Side-chain recognition between a minibinder and a sigma-70 region 4 domain protein

The target was an RNA polymerase sigma-70 region 4 domain-containing protein from Acidimicrobiia: MTAIDDPTARLVQALSDLEAAAQANVQRTRELQRRARALSRSLQAGKNIVDLVTSEEPPRMVELVTSNMAALETTGAEFRAAEALALRAEGLTIEAIADLFGVTRQRISALLKQKAAEPS

The starting binder had 64 residues: SDDEEIEALEKMMELAEEAYEDLIKSVGGNPKLRRKFEEQLKGTKEVLEFLIKLVKIRKEKKES

Here is the predicted structure of the unmutated complex.
Amino acid sequence: MTAIDDPTARLVQALSDLEAAAQANVQRTRELQRRARALSRSLQAGKNIVDLVTSEEPPRMVELVTSNMAALETTGAEFRAAEALALRAEGLTIEAIADLFGVTRQRISALLKQKAAEPS
Amino acid sequence: SDDEEIEALEKMMELAEEAYEDLIKSVGGNPKLRRKFEEQLKGTKEVLEFLIKLVKIRKEKKES
């Protein structure tokens, strides 16, 4: 049985995935902040800023930010789509869902179609 | 180029604000999850602002 076939089950799974992604992002955010504080201390100590920027070891701080954003984009999009699907299954129109979300009907329609699209 | 990197970092900050604010609204009254997103947004903005500053300093060094 897949969560896709039951809107409530899909929403529960999407929320669980979003919570897991948020927790994983906490770890990456703590590492980001640790590195930023270390660089700030190095600057206050008079170290050469260009050397600090050019010697950054992978994963770079920008890459950690990008990873956090990608994780939330994926799980957040699924959560919003699952939420819209659950409301649709409860009988709300696309217009009503759009009003609740504070977005356009076109955006809700795109959310509802997002998981039906296949790579080809 | 340094100018392209600054633009990319500024765009990244705009996307982070939009993404986290959308998620904060979507989770409704889940205060634990909302606080995690708020803290992550704040930390992300602080880091991106710092990185933009560093790239600007590197750009100024090349121009001297």

The site was helical and largely nonpolar. The binder's first helix lay against target Val65, Met69, Leu72 and Phe79, while its second ran from target Leu18 and Ala22 toward Leu39, Ile49 and Met61. All structures and binding outcomes here were predicted by computation, not measured. Each design was built on the best so far, called the template, and compared with it.

1. L48A+L51I altered two leucines in the binder's second helix that touched target Val65 and Met61, respectively. The pair likely made a looser binder than the template. No reliable complex emerged; shortening one side chain and moving the other's branch may have spoiled the nonpolar fit.

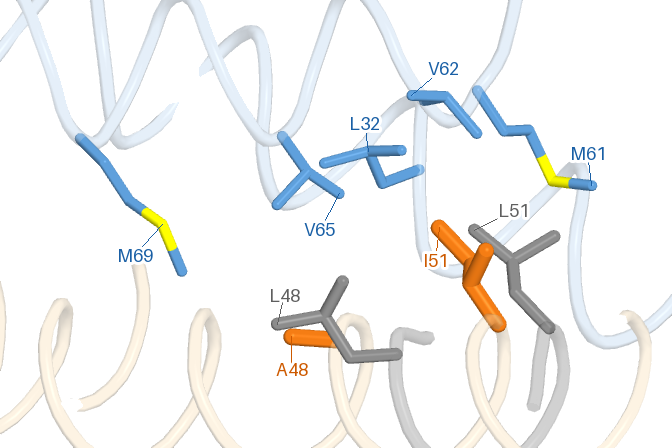
L48A+L51I near target Met61 and Val65, with old side chains gray, new ones orange and target residues blue. Only one of the repeated predictions is pictured each time, with dashes for its possible hydrogen bonds; a bond that most other predictions lack is treated as absent in the text.

2. S26T+L33D changed binder Ser26, against target Phe79, and binder Leu33, against target Leu18 and Glu19. As a result, predicted affinity decreased. The binder's placement was uncertain, but aspartate would plausibly suit neither a leucine neighbor nor a like-charged glutamate.

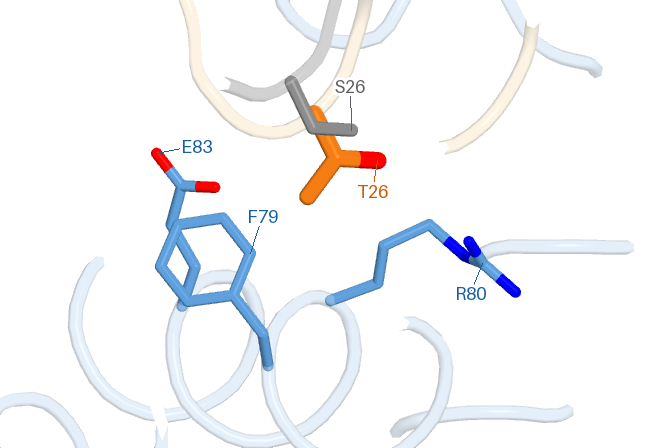
S26T beside target Phe79, Arg80 and Glu83.

3. E5W+S26E+L33I changed the same two residues and binder Glu5, which had no lasting target contact. The modelled variant seemed to bind less strongly than the template. Its orientation was unresolved. Even with position 33 kept nonpolar, side-chain shape there or added bulk at 26 may have mattered.

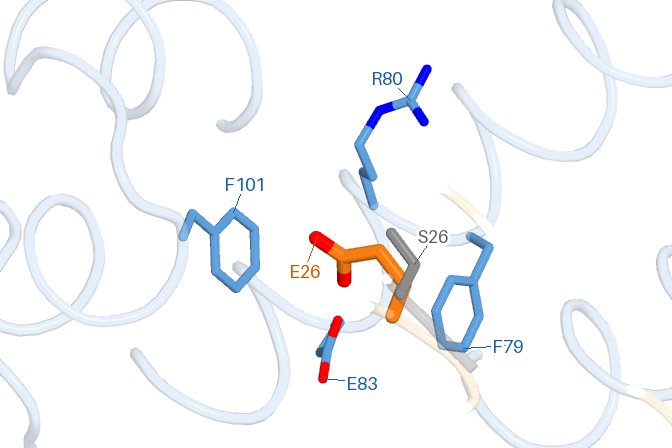
S26E near target Phe79, Arg80 and Glu83.

4. M12A+N30Y+L54V replaced binder Met12, on target Val65; loop residue Asn30, grazing target Glu19; and Leu54, against target Leu39, Ile49 and Val53. The predicted effect on binding was unfavorable. No dependable arrangement was found, perhaps because two nonpolar contacts were trimmed at once.

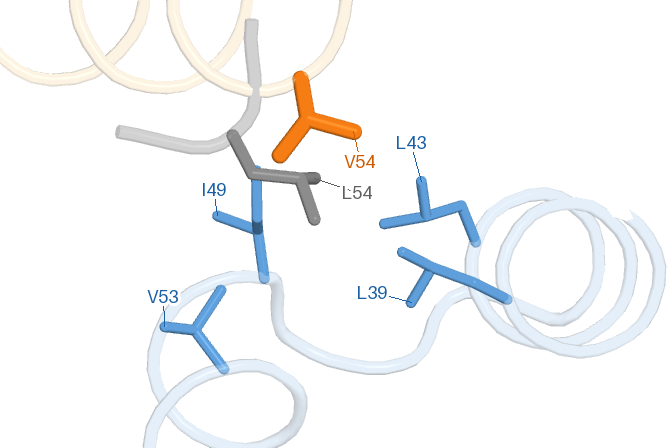
L54V among target Leu39, Leu43, Ile49 and Val53.

5. F37I+K61F replaced binder Phe37, which lay against target Leu18, Ala22 and Leu72, and Lys61, which had no regular partner. Once these mutations were made, the computed interaction was undermined. The complex was poorly defined; isoleucine may have been too short to span the ring's three neighbors.

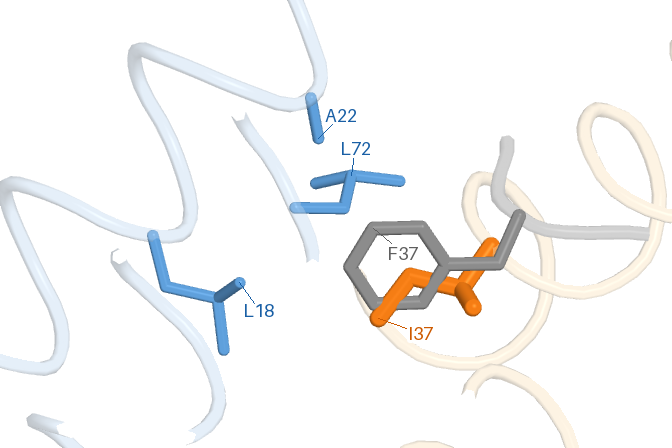
F37I facing target Leu18, Ala22 and Leu72.

6. E17I+L54V changed binder Glu17, with no persistent target contact, and again shortened Leu54 beside target Leu39, Ile49 and Val53. The binder was predicted to be looser than the template. It found no clear position. Two setbacks sharing L54V suggested a need for leucine's reach, though neither isolated it.

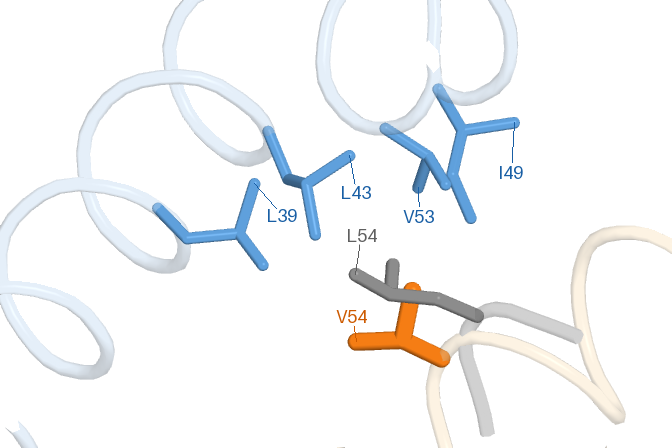
L54V opposite target Leu39, Ile49 and Val53.

7. L23A+Q40A shortened binder Leu23, on target Leu72 and Gly76, and binder Gln40, which touched target Asn25 and hydrogen-bonded to the backbone of target Ala22. Predicted affinity increased greatly, and this design became the template. The alanines kept contact with Leu72 and Asn25, respectively. Binder Tyr20 gained a hydrogen bond to target Asn25, and binder Met12 reached target Thr66, although contacts from binder Ala16 and Leu48 faded. Removing bulk probably let the helices settle differently; the credit belonged to the pair.

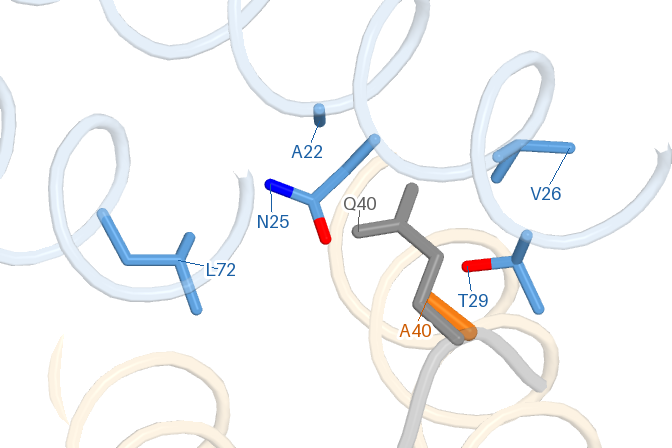
Q40A near target Ala22, Asn25 and Val26.

8. A16W+K36S changed binder Ala16, which brushed target Met69, and Lys36, which lay along target Ala22, Gln23 and Val26 and hydrogen-bonded to Gln23. The variant appeared in the prediction to bind far less strongly than the template. No trustworthy structure resulted. Tryptophan may have crowded the interface, while serine lacked lysine's reach.

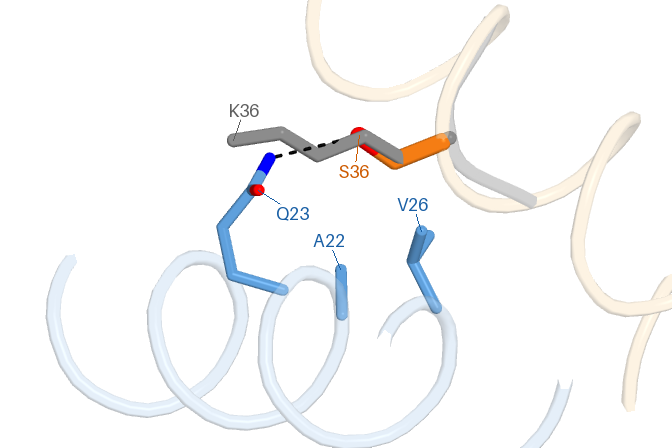
K36S beside target Ala22, Gln23 and Val26.

9. N30Y+A40Q+R58V changed binder Asn30, marginally touching target Glu19; Ala40, on target Asn25; and Arg58, on target Ile49. The computed verdict on binding was unfavorable. Yet Tyr30 reached target Leu15 and Phe79, Val58 touched target Ile49 and Val50, and Gln40 hydrogen-bonded to target Asn25 and the Ala22 backbone. Binder Tyr20, however, lost its hold on Asn25, suggesting that glutamine displaced a more useful partner.

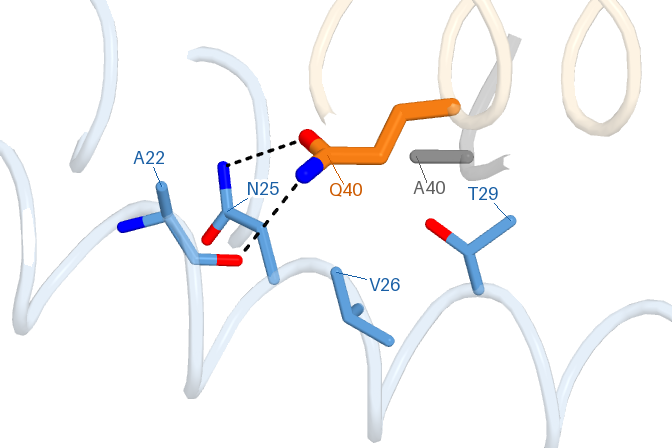
A40Q near target Ala22, Asn25 and Val26.

10. A16H+A40H replaced the binder alanines that skimmed target Met69 and touched target Asn25. With both in place, the predicted interaction was severely undermined. The binding geometry was indeterminate, as might happen if rigid rings occupied spaces suited to methyl groups.

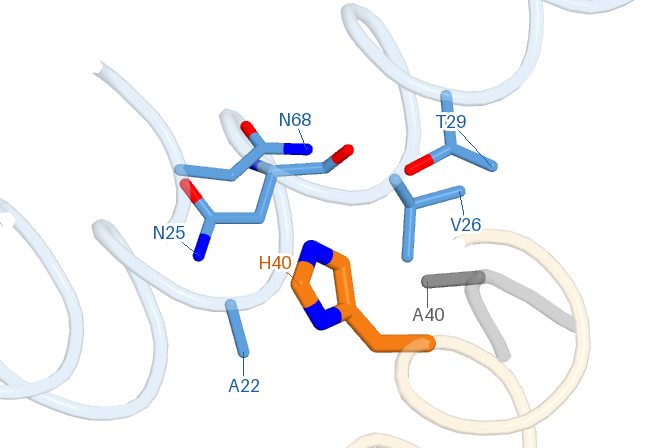
A40H near target Asn25, Thr29 and Asn68.

11. F37M+G43D+F50I altered binder Phe37, on target Leu18, Ala22 and Leu72; Gly43, just touching target Thr29 and Gln33; and Phe50, on target Ala36, Leu39 and Ser40. The binder was likely neither tighter nor looser, and the template stood. Met37 lost Leu18, Asp43 hydrogen-bonded to Gln33, and Ile50 exchanged Leu39 for target Arg37. A salt bridge formed between binder Asp22 and target Arg80, while one between binder Glu39 and target Arg30 disappeared. Gains and losses may have cancelled.

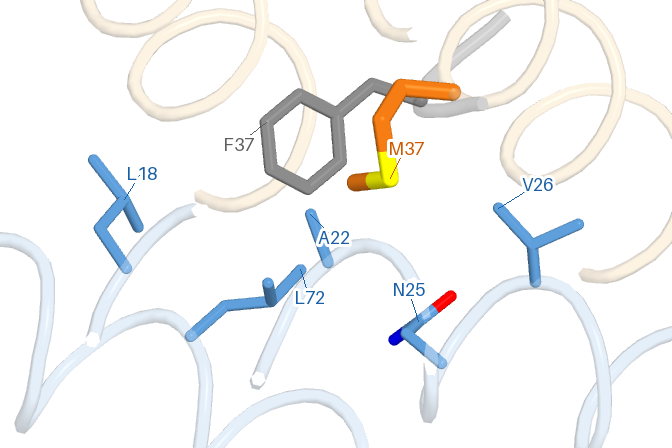
F37M facing target Leu18, Ala22 and Leu72.

12. K36Y+F37M changed binder Lys36, hydrogen-bonded to target Gln23, and its neighbor Phe37, on target Leu18, Ala22 and Leu72. Computed affinity fell. Tyr36 touched target Gln23 and Val26 but lost the hydrogen bond and the Ala22 contact, and Met37 again missed Leu18. Since F37M had appeared in a neutral design, losing lysine was the likelier cause, though this was not tested alone.

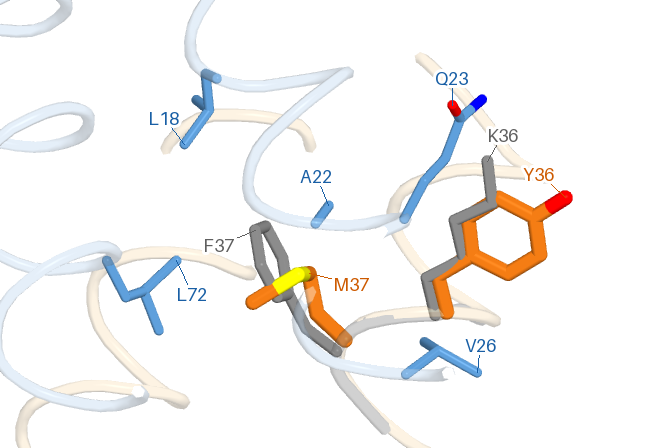
K36Y+F37M beside target Leu18, Ala22, Gln23 and Val26.

13. A16E+K36L+T44L replaced binder Ala16, at the edge of target Met69; Lys36, bonded to target Gln23; and Thr44, on target Val65. The variant seemed, by prediction, to bind much less strongly than the template. No convincing complex formed. Leucine could not supply lysine's hydrogen bond, and the other mutations may have added crowding.

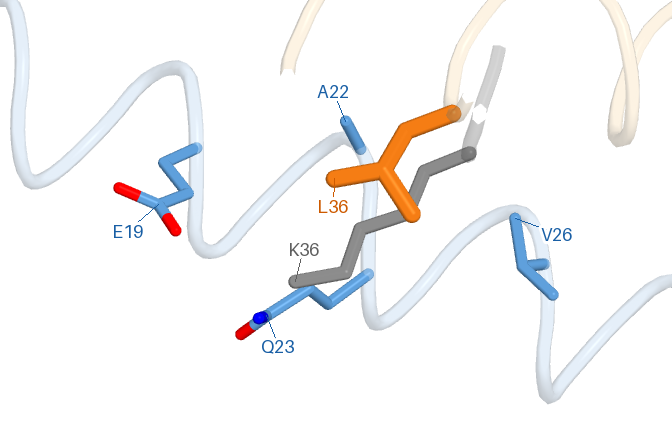
K36L near target Ala22, Gln23 and Val26.

14. L15K+F50I+R58L changed binder Leu15, which grazed target Met69; Phe50, on target Ala36, Leu39 and Ser40; and Arg58, on target Ile49. The prediction for binding was favorable, making this the template. Lys15 stayed peripheral, Ile50 kept only Ala36, and Leu58 retained Ile49. Binder Glu46 gained a salt bridge to target Arg37 and binder Val47 reached target Ala36, while binder Met12, Ala40 and Thr44 each lost a contact. Leucine plausibly suited the nonpolar Ile49 better than arginine, but no mutation's share was isolated.

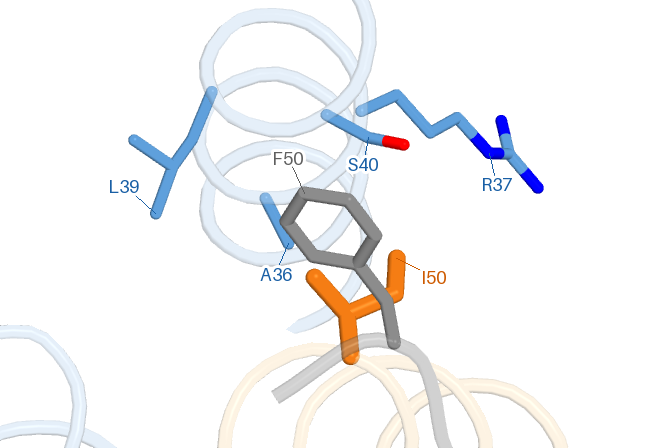
F50I beside target Ala36, Arg37, Leu39 and Ser40.

15. L9F+A16L+G43K enlarged three binder residues with only glancing contacts: Leu9 with target Val62, Ala16 with target Met69, and Gly43 with target Thr29 and Gln33. The modelled interaction was greatly weakened. The binder could not be placed reliably. Aromatic, polar, acidic and aliphatic replacements of Ala16 had all accompanied large losses, suggesting a size limit, although other mutations were always present.

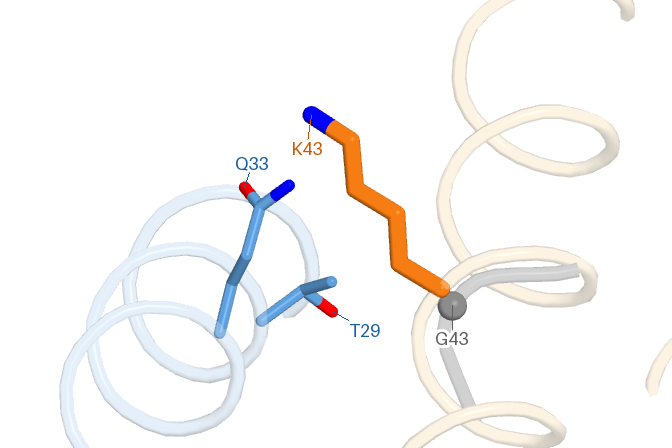
G43K near target Thr29 and Gln33.

16. E5W+N30Y put aromatic rings at binder Glu5, early in the first helix, and Asn30, in the loop, neither of which had a stable target contact. The pair likely made a tighter binder and was kept. Trp5 lay against target Pro59 and Val62, and Tyr30 against target Leu15. Binder Leu51 gained target Pro58 and binder Leu58 gained target Val50, while binder Leu54 lost target Val53. The rings probably extended the nonpolar interface at both ends. Each had appeared in losing designs, where accompanying mutations may have masked a benefit.

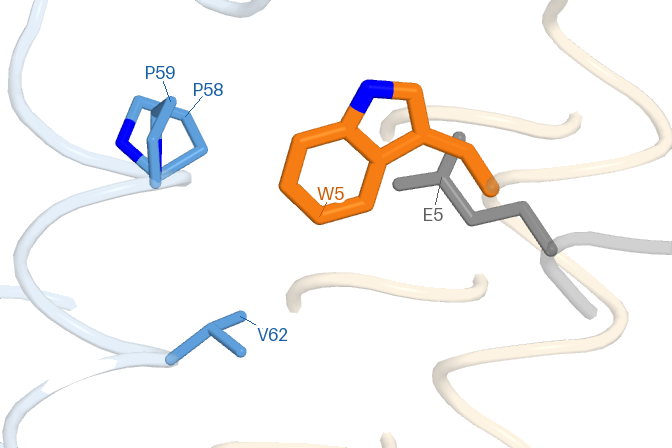
E5W beside target Pro58, Pro59 and Val62.

The best design carried E5W+L15K+L23A+N30Y+Q40A+F50I+R58L and was predicted to bind far better than the start, with a confidently modelled interface: SDDEWIEALEKMMEKAEEAYEDAIKSVGGYPKLRRKFEEALKGTKEVLEILIKLVKILKEKKES

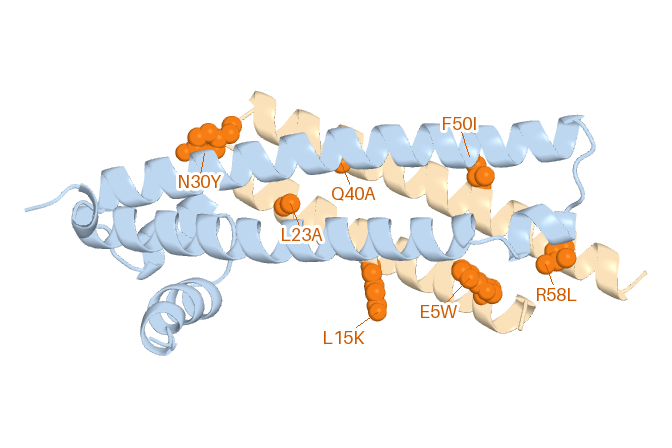
The final complex, with the target pale blue, the binder pale orange and side chains differing from the start as orange spheres.

The predictions favored nonpolar binder side chains at two main patches: Leu33 and Phe37 by target Leu18, Ala22 and Leu72, and Leu51, Leu54 and Leu58 along target Met61, Leu39 and Ile49. Binder Met12 covered target Val62 and Val65, Ile50 met target Ala36, and aromatic residues at 5 and 30 reached the outlying nonpolar surface.

They also favored alanine at binder positions 16, 23 and 40, with the last two apparently letting Tyr20 hydrogen-bond to target Asn25. The other modelled polar links joined binder Lys36 to target Gln23, binder Ser26 to target Arg80, and binder Glu39 and Glu46 to target Arg30 and Arg37.

The predictions argued against enlarging binder positions 16 or 40, replacing Lys36, shortening Leu54, or substituting Ser26 and Leu33 together. Because every design combined mutations, these preferences remained inferences about individual positions.